The target is a NadR/Ttd14 AAA domain-containing protein from an unclassified Variovorax, possibly just one domain of it: MMRIAVTGGSCSGKTTAVQRARLRDPARIDVVTEVAADLLREQPVCQDGMPAAERRALQLRIHAEQLRRESAARRCDIVLTDRGTLDAAAYWPEGAQDFWRTVGSSQALELQRYDGVIFMEGAPAHFVGDAVRSETAEESSRIAARILALWTDHPGLVRVAACAVFEDKMQQFLRALDAMTARPQA

The starting design is a 65-residue minibinder: QRREFDLSRSEARILYFIALAMMDGGDEEAAERRFAHLLKLFPDNKELRVYYREFLREARRRRRR

The site includes a helical stretch of the target from Arg56 to Ser71 and a neighboring patch around Arg101 to Glu110. The binder lays its first helix mainly along the former and its second against the latter. All structures and binding effects here are model predictions, and experiments might disagree. Every mutation is in the binder, and each mutant is compared with the parent, the leading design at that point.

Problem: What does E54R, a charge reversal in the binder's third helix, do?

Solution: Computed binding is essentially unchanged. Neither Glu54 nor Arg54 keeps in contact with the target, which probably explains the indifference. The parent stays.

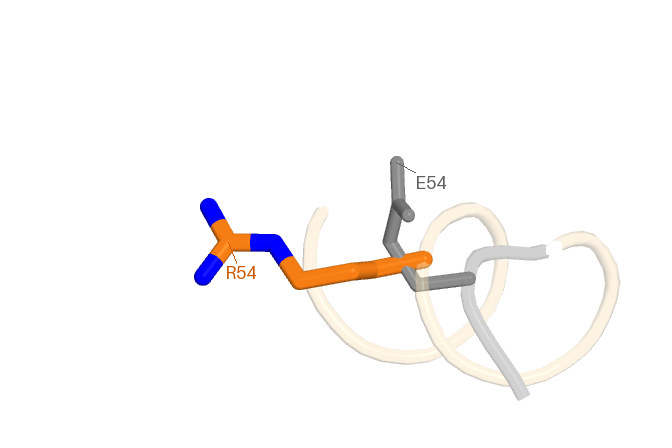
E54R, with no target residue near enough to draw; close-ups show old side chains in gray, new ones in orange and target residues in blue. Throughout, dashed lines are the polar contacts of just the one model drawn; the text follows the consensus of the predictions, so the two can differ.

Problem: How do I18Y, R34H and L38N fare together?

Solution: The mutant ranks far lower and is dropped. In the parent, Ile18 rests against target His63 and Ala64, and Leu38 against target Thr102 and Gly104. Arg34 hydrogen-bonds to target Ser105 and the Val103 backbone, and forms a salt bridge with Glu110. The model cannot place the mutant reliably, and no single mutation can be blamed.

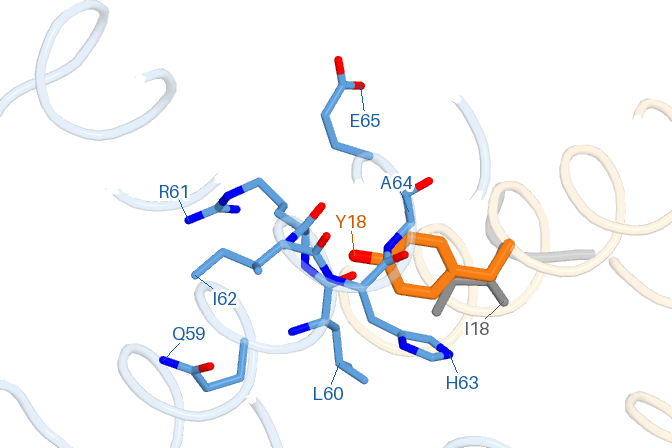
I18Y, overlaid on the parent's pose, with target Gln59 to Glu65.

Problem: What about H37V in the second helix, with L41A and F42L just beyond it?

Solution: This mutant ranks higher and becomes the parent. His37 only grazed target Gly104, whereas Val37 sits against it. Ala41 gives up the contact Leu41 made with target Arg101, and position 42 stays off the interface.

Elsewhere, binder Phe5 now meets target Arg101 and Thr102, and binder Met22 reaches target Leu67, while Ile14 loses target Arg61 and Arg34 loses target Val103. Smaller side chains may let the binder settle differently, but their individual effects are unknown.

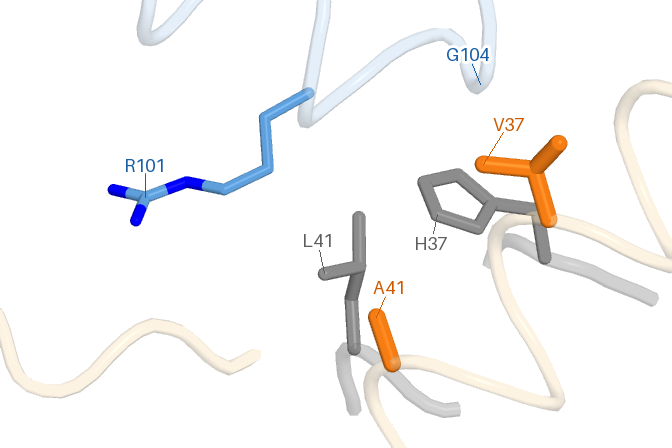
H37V and L41A, with target Arg101 and Gly104.

Problem: How does L15Q, in the first helix, affect the design?

Solution: It is predicted to be severely damaging. Leu15 lies against target Val103, while the glutamine mutant has no dependable placement. A polar amide probably suits this hydrophobic spot poorly, and Leu15 stays.

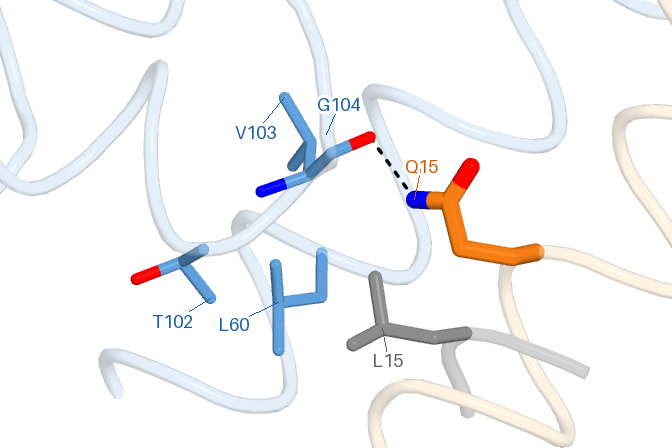
L15Q, with target Leu60, Thr102, Val103 and Gly104.

Problem: What happens with R34T, in the second helix?

Solution: Computed binding goes down sharply, and the binder's position becomes uncertain. In the current parent, Arg34 hydrogen-bonds to target His63, lies over Gly104 and pairs with Glu110. Short, uncharged threonine presumably cannot bridge these residues.

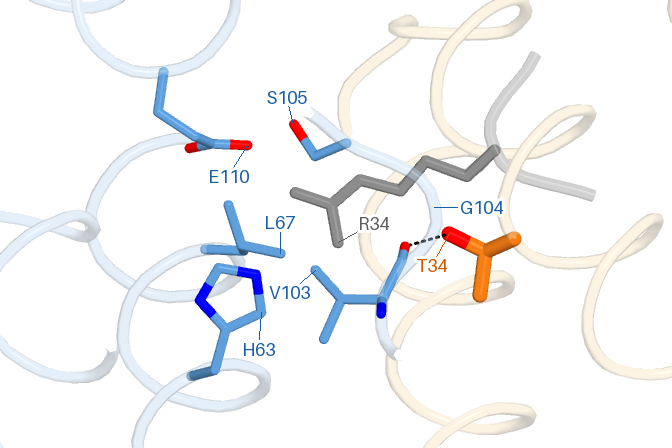
R34T, with target His63, Leu67, Gly104 and Glu110 among those drawn.

Problem: What is the effect of L7A, in the loop before the first helix?

Solution: The mutant is much less likely to bind, by the model, which finds no convincing arrangement for it. Leu7 merely brushes target Thr102, too little to explain the loss. It may support the binder's own fold, and it is retained.

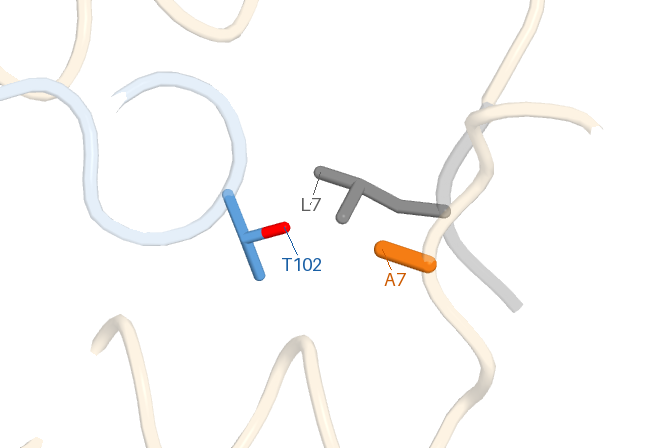
L7A, with target Thr102.

Problem: How does the first helix respond to A21P?

Solution: The mutant is far inferior by the score, with no trustworthy docking. Ala21 nestles against target Arg68. Proline lacks the backbone amide hydrogen that a helix needs, so it may distort this part of the binding face.

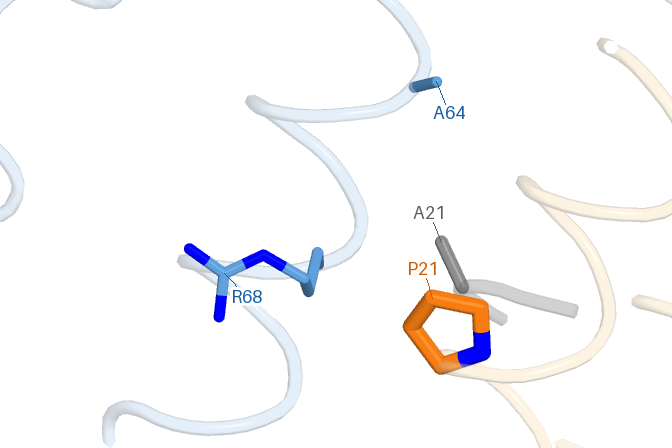
A21P, with target Ala64 and Arg68.

Problem: What does I18L, a swap between isomers, do?

Solution: It ranks lower, so Ile18 stays. Leu18 keeps target His63 and Ala64 and adds Leu67. Binder Ile14 also regains target Arg61, and Arg34 recovers its hydrogen bond to the target's Val103 backbone. These gains do not explain the decline, and they show that extra contacts need not improve a design.

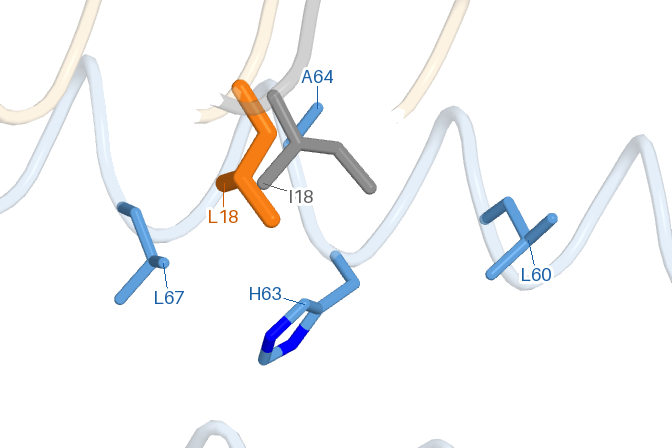
I18L, with target Leu60, His63, Ala64 and Leu67.

Problem: How does a hydrophobic replacement, R34I, fare?

Solution: Computed binding drops steeply, and the model cannot settle on a complex. Isoleucine can neither hydrogen-bond to target His63 nor pair with Glu110. As with threonine, losing arginine's reach and charge is the likely cause.

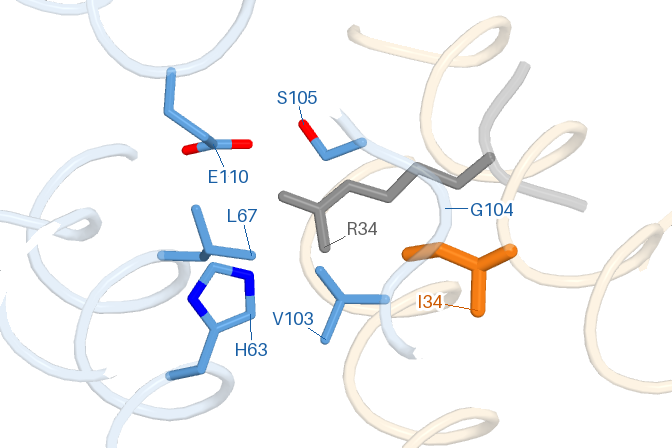
R34I, with target His63, Leu67, Gly104 and Glu110 among those drawn.

Problem: What follows from L15R?

Solution: This mutant ranks far below the parent and cannot be positioned reliably. It puts a charge where leucine met target Val103. Together with L15Q, this suggests that the position needs a nonpolar side chain.

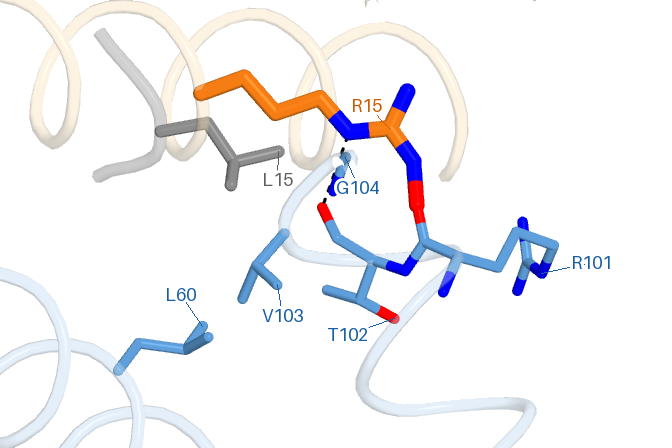
L15R, with target Leu60 and Arg101 to Gly104.

Problem: What do R2Y, D27Q and R34Y do in combination?

Solution: They are predicted to be very damaging, leaving the binding mode unresolved. In the parent's loops, Arg2 has no lasting target contact and Asp27 only skims target Arg113. Given the single mutants at position 34, losing Arg34 could suffice, though the other mutations may contribute.

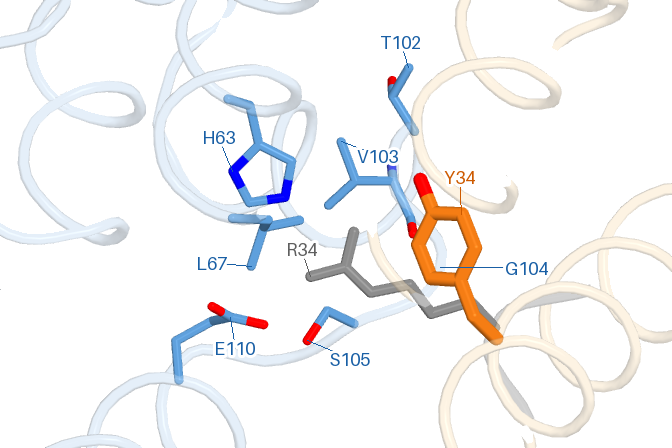
R34Y, overlaid on the parent's pose, with target residues including His63, Gly104 and Glu110.

Problem: How does F17E, which adds a negative charge to the first helix, compare?

Solution: It is superior by the score and is carried forward. Phe17 had no persistent contact with the target, while Glu17 comes just within reach of target Arg68. An acid may suit this arginine-rich surface, but so faint a contact leaves the explanation tentative.

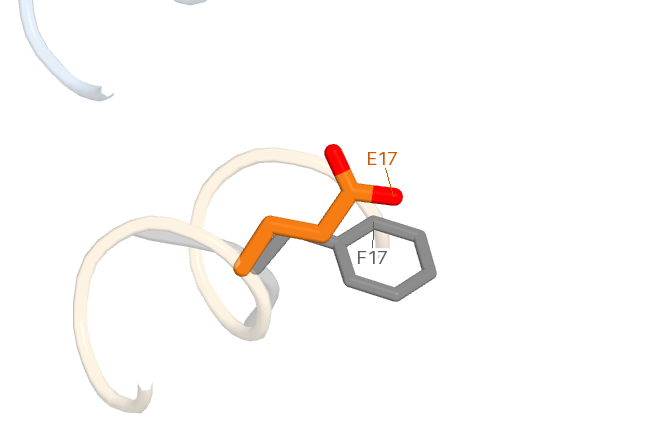
F17E, with no target residue near enough to draw.

Problem: What does I14L, also in the first helix, do?

Solution: Computed binding goes up, and this mutant is the new parent. Ile14 touched target Ala57, Leu60 and Arg61. Leu14 keeps Ala57 and Leu60, and binder Ile18 now reaches target Leu60 too. Leucine's different branching may improve the fit there, and it generally favors helices more than isoleucine does.

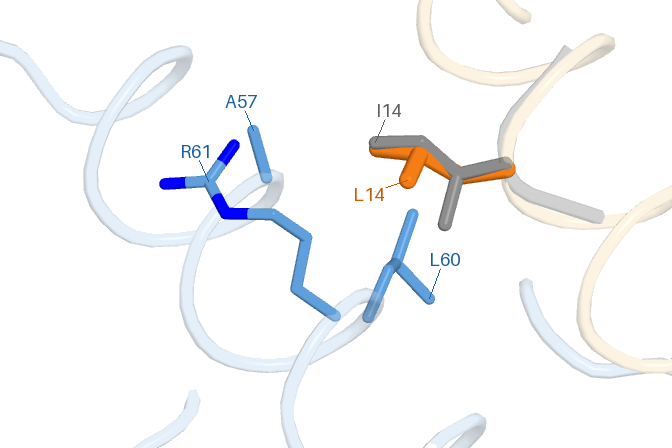
I14L, with target Ala57, Leu60 and Arg61.

Problem: What comes of L20M, further along that helix?

Solution: It is predicted to be tolerated, without benefit, so Leu20 stays. Neither side chain engages the target, and both are hydrophobic and comfortable in helices.

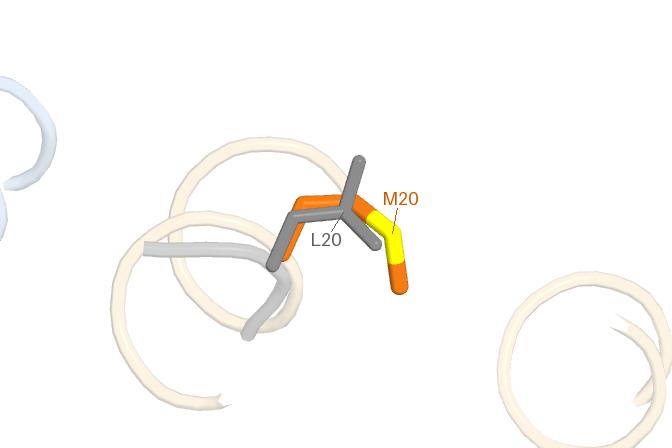
L20M, with no target residue near enough to draw.

Problem: How do A30T and R33N in the second helix fare with K46P in the third?

Solution: The mutant ranks about level with the parent and is not adopted. None of these positions holds a target contact before or after. Even proline is accepted, perhaps because position 46 lies at the start of its helix, unlike position 21.

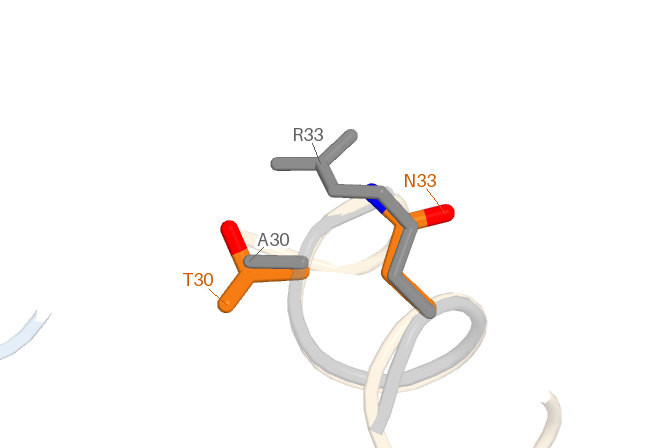
A30T and R33N, with no target residue near enough to draw.

Problem: What does the charge reversal E11R, in the first helix, do?

Solution: By the model, binding becomes far less likely, and no reliable complex emerges. Glu11 forms a salt bridge with target Arg56 and leans on Leu60. Arginine probably turns that attraction into repulsion, so Glu11 stays.

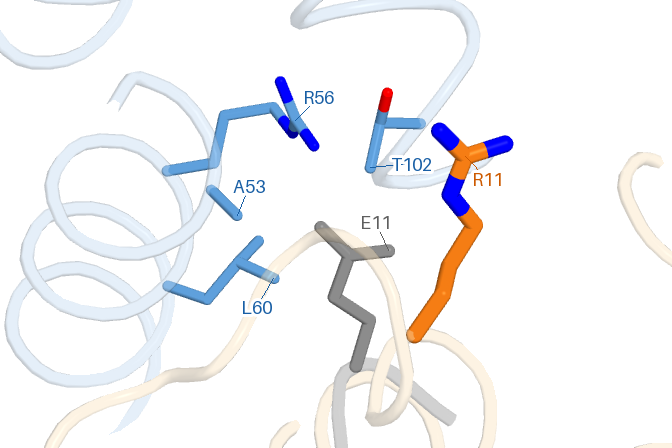
E11R, overlaid on the parent's pose, with target Ala53, Arg56, Leu60 and Thr102.

The best design carries I14L, F17E, H37V, L41A and F42L, and ranks far above the start, with a confidently modelled interface: QRREFDLSRSEARLLYEIALAMMDGGDEEAAERRFAVLLKALPDNKELRVYYREFLREARRRRRR

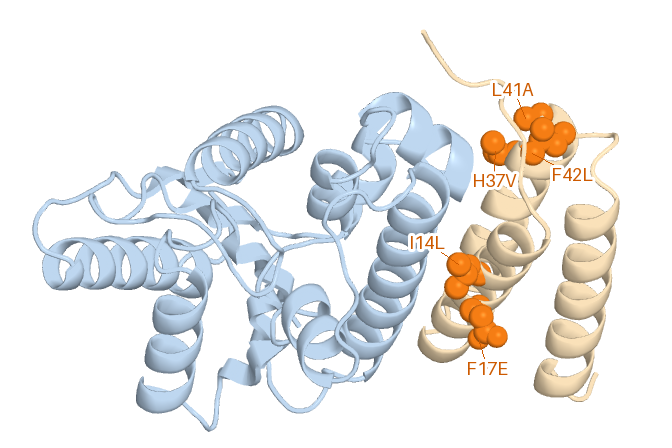
The final complex, with the target in pale blue, the binder in pale orange and side chains that differ from the start as orange spheres.

The predictions favor a hydrophobic stripe along the binder's first helix. Leu14 and Ile18 share target Leu60, Leu15 covers target Val103, Ala21 sits against target Arg68, and Met22 meets target Leu67. Shape matters, since leucine is preferred at 14 but isoleucine at 18. Binder Phe5, Val37 and Leu38 cover the target's Arg101, Thr102 and Gly104 patch, though none was tested alone.

Around this core, the predictions favor complementary charges, above all binder Glu11 against target Arg56 and binder Arg34 reaching target His63 and Glu110. Glutamate is preferred to phenylalanine at 17. The final model also pairs binder Asp24 with target Arg68, and binder Arg3 with target Glu94 and Asp98, although neither position was varied.

The changes to avoid, by these predictions, are polar residues at 15, a positive charge at 11, proline at 21, and trimming Leu7 or replacing Arg34. The substitutions tried at 20, 30, 33, 46 and 54, all off the interface, make little difference.